# Design review: a minibinder against a DUF1877 protein

A tryptophan on one of the target's strands marks this binding site, which it shares with a tyrosine, a loop phenylalanine and several aliphatic and charged side chains. The target is a DUF1877 domain-containing protein from Actinomycetes, and the design is an 80-residue helical minibinder. All structures and binding outcomes here are computed predictions, not measurements.

Target sequence: MGIRYYAYAFDSDQTEKALADPLTVIGSDPLADALGLEPGFTHGVTDFRQSLPERDFLYLDKAWQHLQRLTARRSSGAGARAAYRMFEGQVTNTDGGFTWRPWVRALPPHEVEPIARDLETISDADIEAGLGGFCSSSQSLESELAYATQFLHRARDFADAVASEGRGFAYMIG

Starting binder: MKTYKELFEEMLKEAKKEEGPAARVLKKLAEKGLKSLNNEEEKKKVIALIEKVIDYLYDYYENTPLGKILKEFKEKIKKQ

Modelled complex:
Amino acid sequence: MGIRYYAYAFDSDQTEKALADPLTVIGSDPLADALGLEPGFTHGVTDFRQSLPERDFLYLDKAWQHLQRLTARRSSGAGARAAYRMFEGQVTNTDGGFTWRPWVRALPPHEVEPIARDLETISDADIEAGLGGFCSSSQSLESELAYATQFLHRARDFADAVASEGRGFAYMIG
Amino acid sequence: MKTYKELFEEMLKEAKKEEGPAARVLKKLAEKGLKSLNNEEEKKKVIALIEKVIDYLYDYYENTPLGKILKEFKEKIKKQ
């Protein structure tokens, strides 16, 4: 299934609007933003680089699933990590389309700070330990590790930038 | 083999049933394709764009009616 993750930063003065309806701060074409498709689709794709600056937009491809599992519980079993708030969610299947309805959530500026702090504490070794516990194929483990690590770094950089500017963000899983 | 008009019409019909980012891209591509049928330069641009992104879009809809349409697009493009 090709379910992917898109996030858009918003200035703090948009917080009430975003919390009431996250779609008001999520771009109208998130996949086009992620792939660098030109407006109106007139002249082909660029080089598959996102259309927005990294501080304003996060695309996690399908890696959000690894990050969701990694953050859903601490190794100690003490419950979810603070960063789980940015990866929590699941789509709702539609019967007639054999597809899904996206999940959306807005996170106000004060929730981003603990998320950013938590992401800073997740090491590459933590990712490896988590994937090694769930992946039985040695061939797939190395490529899945590289994949998850790359996107963890992007998520960390995004959350840090959003937090440092006192902004919130909204995300879509879909 | 279906015409590009038929493929765009079917893609638009099926994409309208779906929600989410990939359906939005497919809907816009189909709409643009249909508006471009009488302009060979514009039609070629839309088809070229679909060719570049089709494997990303197919991944969303594997084993669905929309997925069948995308396969037919891919086959038609290859045979040109």
């Amino acid at each position: 299934m090709g379910i992917r993750y898109y996030a858009y930063a918003f200035d703090s003065d948009q917080t009430e609007k975003a919390l009431a309806d996250p779609l008001t701060v999520i771009g109208s074409d998130p996949l086009a933003d992620a792939l660098g498709l030109e407006p109106g689709f007139t002249h082909g794709v660029t080089d598959f680089r996102q259309s927005l600056p990294e501080r304003d937009f996060l695309y996690l491809d399908k890696a959000w699933q690894h990050l969701q599992r990694l953050t859903a519980r601490r190794s100690s079993g003490a419950g979810a990590r603070a960063a789980y708030r940015m990866f929590e969610g699941q789509v709702t299947n539609t019967d007639g389309g054999f597809t899904w309805r996206p999940w959306v959530r807005a996170l106000p500026p004060h929730e981003v700070e603990p998320i950013a702090r938590d992401l800073e504490t997740i090491s590459d070794a933590d990712i490896e330990a988590g994937l090694g516990g769930f992946c039985s194929s040695s061939q797939s483990l190395e490529s899945e590790l590289a994949y998850a690590t790359q996107f963890l770094h992007r998520a960390r950089d995004f959350a840090d930038a959003v937090a440092s500017e006192g902004r919130g963000f909204a995300y879509m899983i879909g | 083999m279906k015409t590009y008009k038929e493929l765009f019409e079917e893609m638009l019909k099926e994409a309208k049933k779906e929600e989410g980012p990939a359906a939005r891209v497919l809907k816009k591509l189909a709409e643009k394709g249909l508006k471009s049928l009488n302009n060979e330069e514009e039609k070629k641009k839309v088809i070229a764009l679909i060719e570049k992104v089709i494997d990303y879009l197919y991944d969303y809809y594997e084993n669905t009616p929309l997925g069948k349409i995308l396969k037919e697009f891919k086959e038609k493009i290859k045979k040109q």

Each variant is made from, and compared with, the best design so far, called the parent. Target residues are always labelled as such; all others belong to the binder.

## K45H, L49K and Y61D

On helix 3, K45 grazes target T42 and H43, L49 rests against target F41 and G44, and Y61 has no steady partner. Predicted affinity after these mutations is reduced, and no reliable pose emerges. Putting a charge against target F41 may be costly, but the three effects cannot be separated.

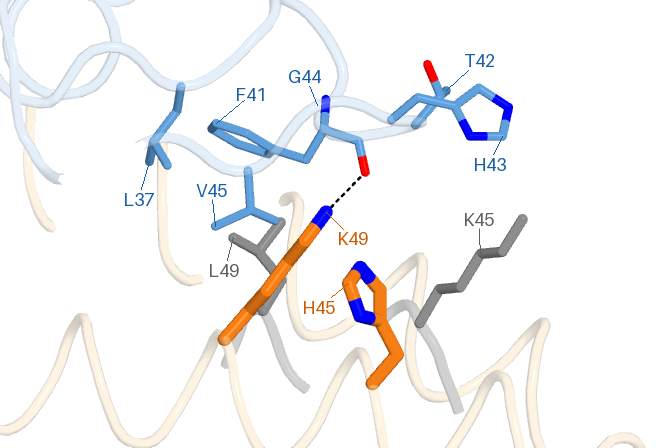
L49K and K45H near target F41, T42, H43 and G44, with old side chains gray, new ones orange and target residues blue. Each close-up shows one of several predicted models, with close polar atoms joined by dashes; only those that persist from model to model count as bonds in the text.

## V25A

V25, on helix 2, nestles against target L31 and L37. The alanine variant falls far short of the parent in predicted binding and cannot be placed with confidence. Alanine is probably too small to fill the space beside these leucines.

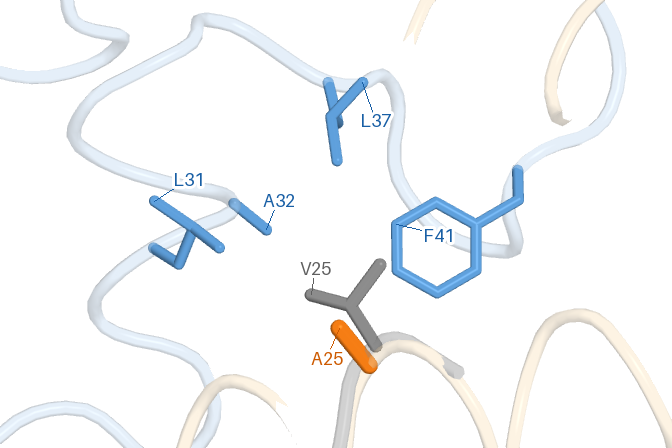
V25A laid onto the parent's pose, with target L31, A32, L37 and F41.

## K32M

K32, on helix 2, only brushes target G40 and T42. Methionine is predicted to make the design bind better, and this variant becomes the parent. M32 lies against target F41, whose ring plausibly suits a flexible, nonpolar chain.

Other shifts may contribute. K52 gains a hydrogen bond to the backbone of target T46, Y56 trades target F48 for target L31, and K28 loses its packing against target D29 while keeping the salt bridge.

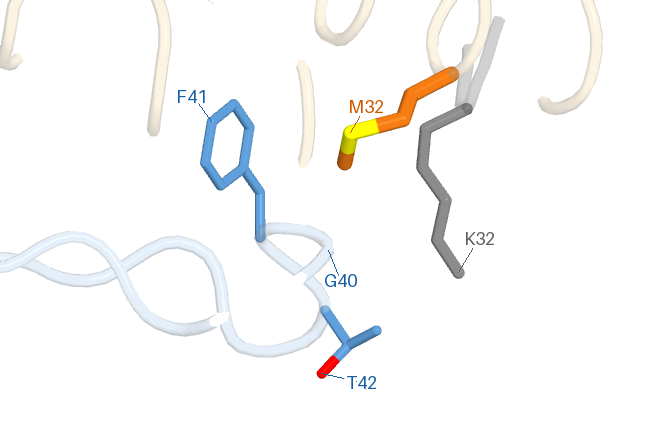
K32M beside target G40, F41 and T42.

## D59I, Y60W and P65F

On helix 3, D59 forms salt bridges with target R4 and K62 and a backbone-to-backbone hydrogen bond with target G2. Y60 fits against target G2, R4, W100 and G174 and hydrogen-bonds to target Y6. P65, on helix 4, meets target F98.

Modelled affinity after the three mutations is greatly reduced, with no dependable pose. Losing the carboxylate and hydroxyl could explain this, though no single mutation can be blamed.

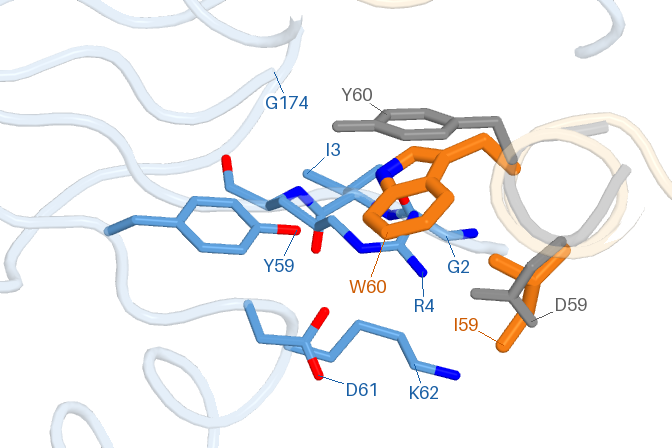
Y60W and D59I laid onto the parent's pose, near target G2, R4, K62 and G174.

## P21S, K28M and Y60G

On helix 2, P21 sits among target Y6, P30, M172 and G174, while K28 pairs with target D29 and leans on target F41. Y60 links target Y6 and W100. This variant heavily underperforms the parent in predicted binding, and its placement is uncertain. Two rings and a salt bridge go at once, so several losses may add up.

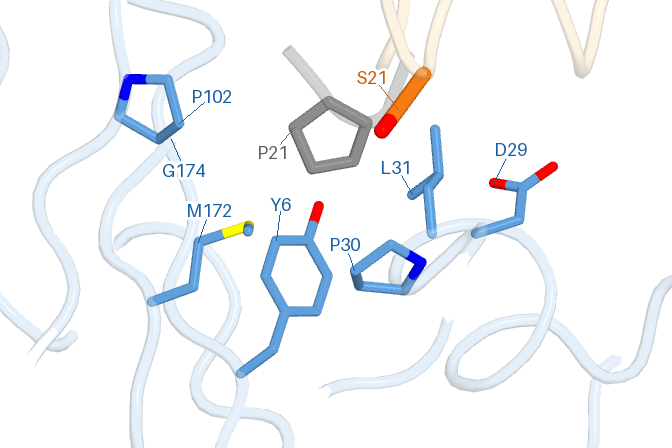
P21S among target Y6, P30, L31, M172 and G174.

## R24K, D59L and Y60F

R24, on helix 2, hydrogen-bonds to the backbone of target S28. D59 pairs with target R4 and K62, and Y60 bonds to target Y6. Together, the mutations are predicted to make binding far worse, leaving no credible pose. Phenylalanine keeps the ring at position 60, which suggests that the ring cannot compensate for the altered polar groups.

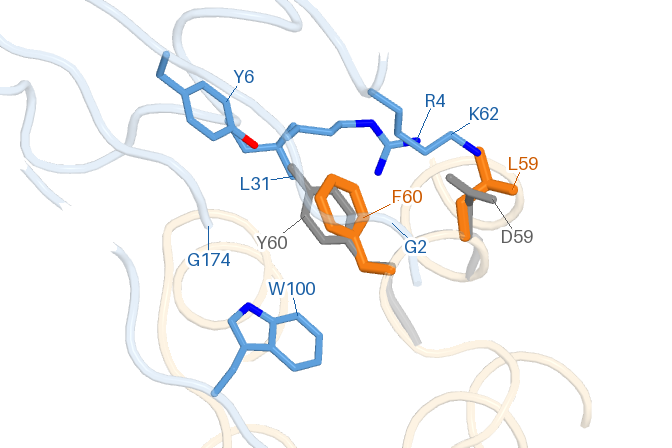
Y60F and D59L laid onto the parent's pose, near target R4, Y6, K62 and W100.

## G20K, D59Q and Y60T

G20, in the loop before helix 2, lightly touches target P102, while D59 and Y60 engage the patch around target R4. Computed affinity after these mutations drops sharply, and the new contacts are unresolved. Polarity alone may not replace a charge and a ring, although losing the flexible glycine could also matter.

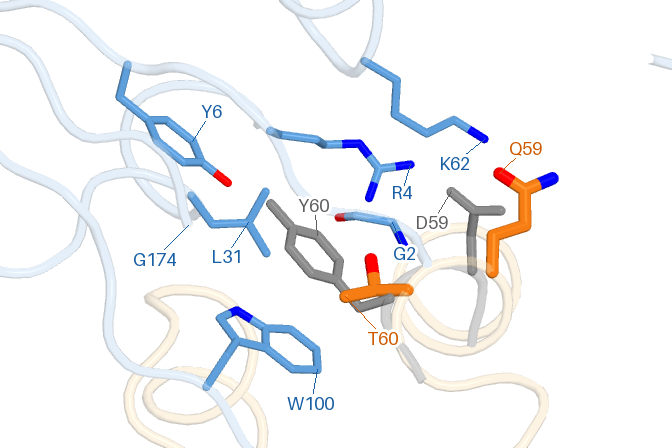
Y60T and D59Q laid onto the parent's pose, near target R4, Y6, K62 and W100.

## A22I

A22, on helix 2, makes only glancing contact with target L31. The isoleucine variant trails the parent by a wide margin in predicted binding and has no reliable pose. A larger, branched side chain may crowd the interface or disturb the binder's own packing.

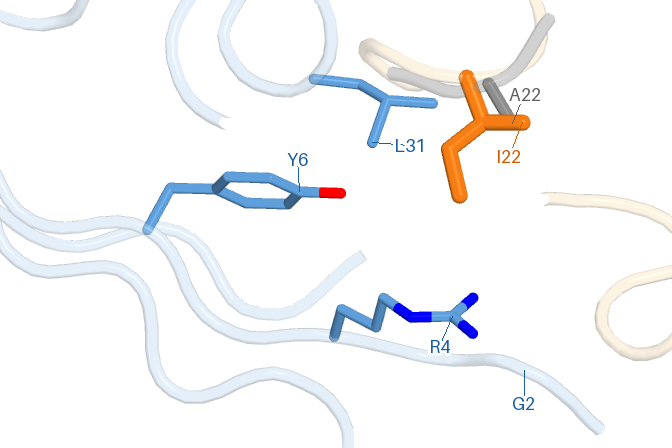
A22I laid onto the parent's pose, with target G2, R4, Y6 and L31.

## P21S

P21, surrounded by target Y6, P30, M172 and G174, now changes alone. Serine is predicted to make the design bind far worse, with no well-defined complex. It probably lacks both the nonpolar surface that suits this pocket and the rigidity that proline gives the start of a helix.

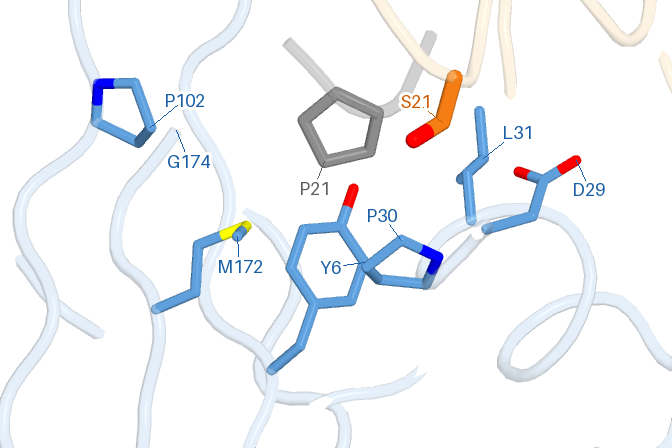
P21S beside target Y6, P30, M172 and G174.

## D59P

D59 holds target R4 and K62 through its side chain and target G2 through its backbone. Predicted affinity with proline is much lower, and the pose is uncertain. Proline removes the charge and may also distort helix 3, so this is not a clean test of the salt bridges.

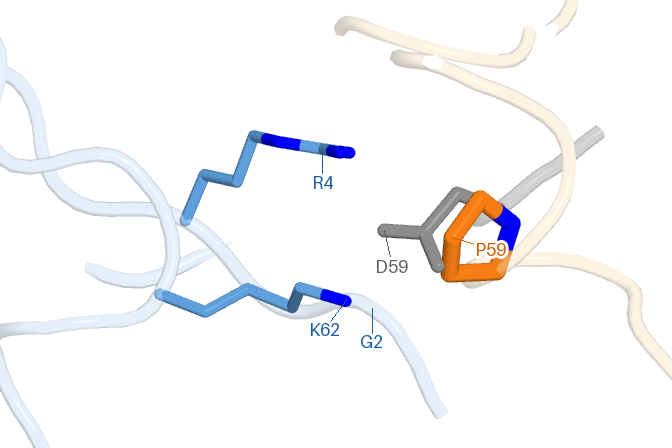
D59P beside target G2, R4 and K62.

## E18N

E18, in the loop before helix 2, lies against target T99. The asparagine variant outperforms the parent in predicted binding and is carried forward, with K32M retained. N18 touches the same threonine, so the contacts do not explain the gain. A shorter, neutral side chain may simply suit the loop.

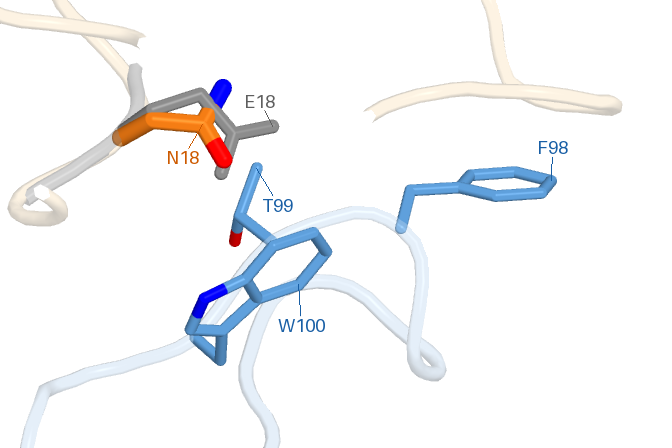
E18N beside target F98, T99 and W100.

## P21W

In this parent, P21 contacts target Y6, P30, L31, M172 and G174. Tryptophan is expected to make binding far weaker, and it yields no trustworthy pose. Its double ring is probably too large for the space proline occupies.

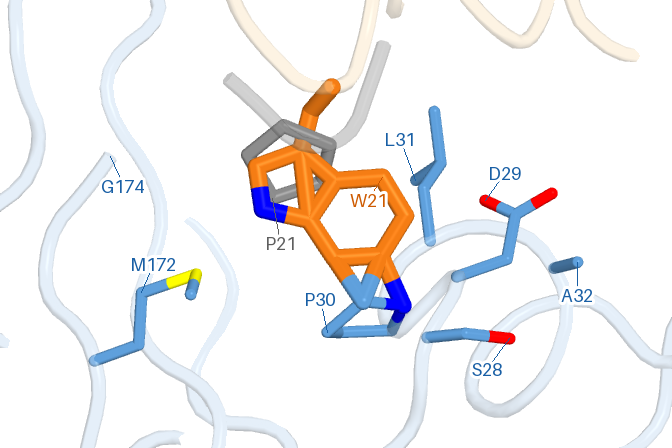
P21W near target P30, L31, M172 and G174.

## R24T, M32K and K43L

R24 bonds to the backbone of target S28, M32 rests on target F41, and K43, on helix 3, has no steady target contact. Predicted affinity after these mutations is improved, and the variant becomes the parent, keeping E18N and restoring the original K32.

T24 now sits against target D29, K32 merely skims target G40 and F41, and L43 still lacks a steady partner. Threonine's packing or leucine's effect on the helix might outweigh the lost methionine contact, but neither is tested alone.

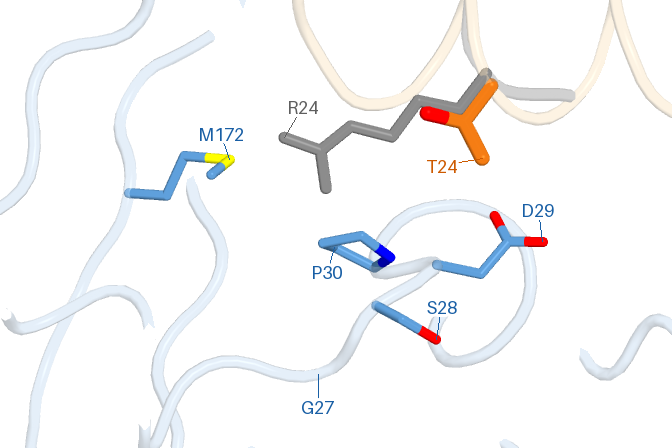
R24T near target S28, D29 and P30.

## Y60W

Y60 lies against target G2, R4 and W100 and hydrogen-bonds to target Y6. With tryptophan as the only change, the variant greatly underperforms the parent in modelled binding.

W60 makes no steady target contact. P21 loses target L31 and Y61 loses target W100, while L57 picks up target L31 and Y56 gains a backbone hydrogen bond to target R4. The larger ring, lacking tyrosine's hydroxyl, apparently fails to fit, and the interface shifts.

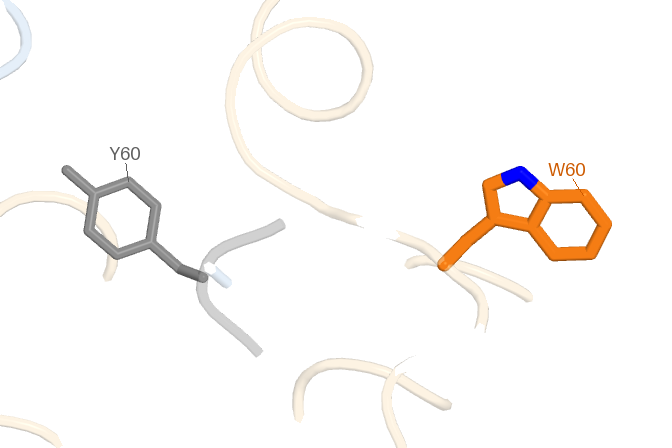
Y60W, with the parent laid onto the variant's pose.

## P21I

P21 still occupies the pocket formed by target Y6, P30, L31, M172 and G174. Isoleucine is predicted to make the design bind much worse, and no clear pose results. Nonpolar character alone seems insufficient without proline's compact shape or backbone constraint.

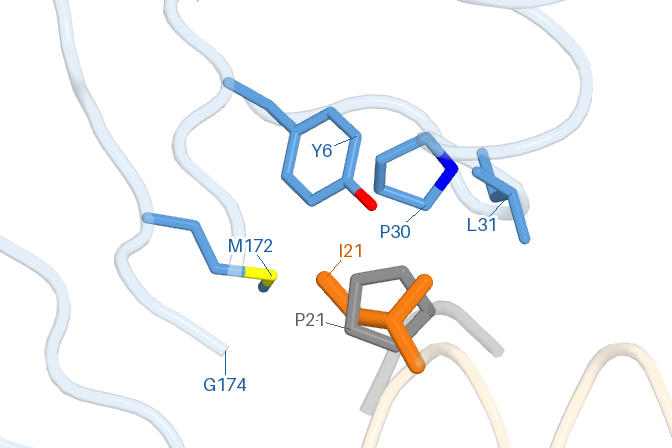
P21I among target Y6, P30, L31, M172 and G174.

## Y61V

Y61, initially without a steady partner, rests against target W100 in this parent. Computed affinity with valine is greatly reduced. V61 scarcely reaches the tryptophan, suggesting that a broad aromatic surface matters here. Valine is also a poor helix former.

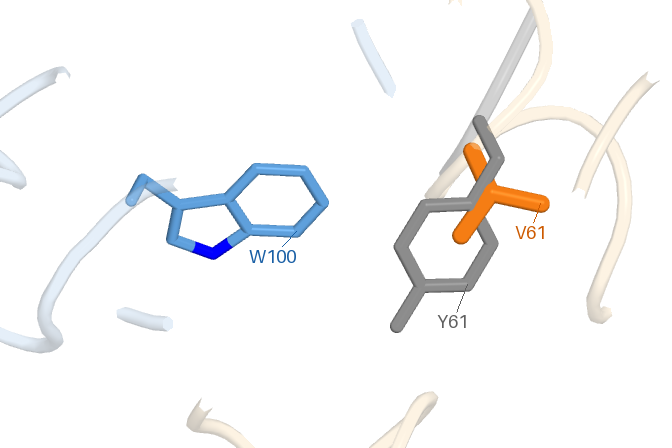
Y61V beside target W100.

## P21F

Phenylalanine replaces P21 amid target Y6, P30, L31, M172 and G174. The variant falls far behind the parent in predicted binding and cannot be reliably positioned. With serine, tryptophan and isoleucine faring similarly, the likeliest requirement is proline's own geometry.

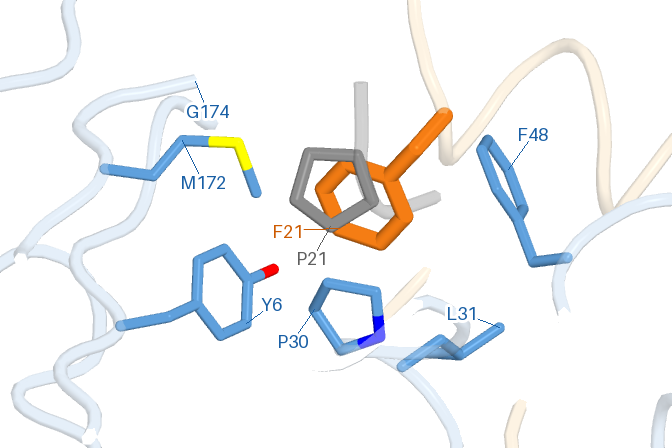
P21F near target Y6, P30, L31, F48 and M172.

## K28D

K28 lies against target D29 and F41 and forms a salt bridge with the former. Reversing its charge is predicted to make the design bind worse. D28 still touches target F41, and Y56 gains a hydrogen bond to target R4. However, D28 puts a negative charge close to target D29, and repulsion in place of attraction probably explains the loss.

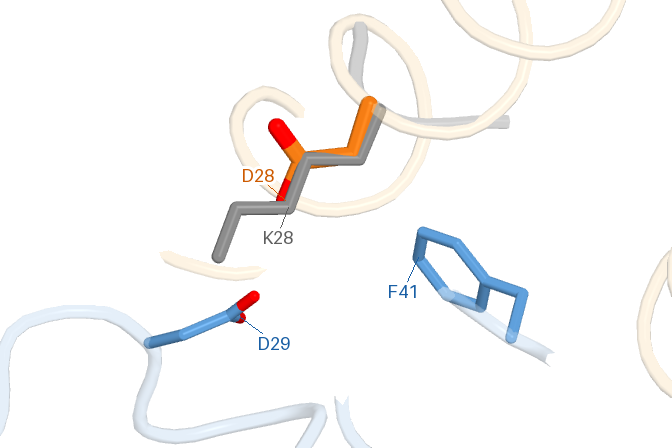
K28D beside target D29 and F41.

## The design with E18N, R24T and K43L

The best design overall carries E18N, R24T and K43L, with position 32 back to lysine. It is predicted to bind far better than the starting binder, and its interface is modelled with confidence.

Final binder: MKTYKELFEEMLKEAKKNEGPAATVLKKLAEKGLKSLNNEEELKKVIALIEKVIDYLYDYYENTPLGKILKEFKEKIKKQ

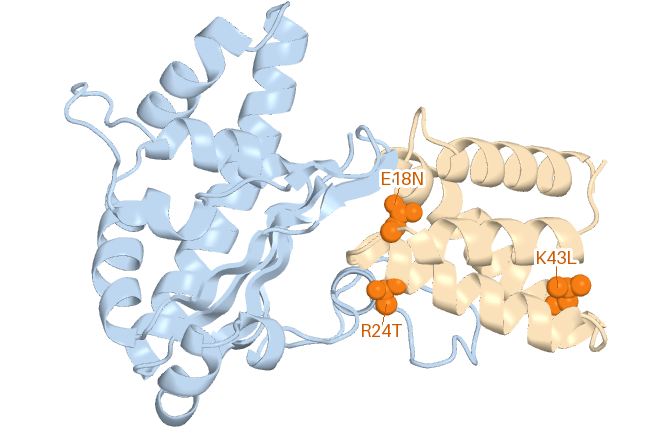
The whole final complex, with the target pale blue, the binder pale orange and the side chains changed by E18N, R24T and K43L as orange spheres.

## What this target wants

On helix 2, the predictions favor proline at 21 against target Y6, P30 and M172, a small residue at 22, and valine's nonpolar bulk at 25 against target L31 and L37. A positive side chain at 28 complements target D29.

On helix 3, they favor tyrosine at 60, bonded to target Y6, and an aromatic ring at 61 against target W100. Aspartate at 59, facing target R4 and K62, and leucine at 49, against target F41, also look worth keeping, though that evidence comes from combined mutations or a proline substitution.

Positions 18, 24, 32 and 43 leave room for change, with asparagine preferred to glutamate at 18, and T24 and L43 supported only in combination. The predictions argue against replacing P21, enlarging A22 or Y60, shrinking V25 or Y61, putting proline at 59, or facing target D29 with an acid at 28.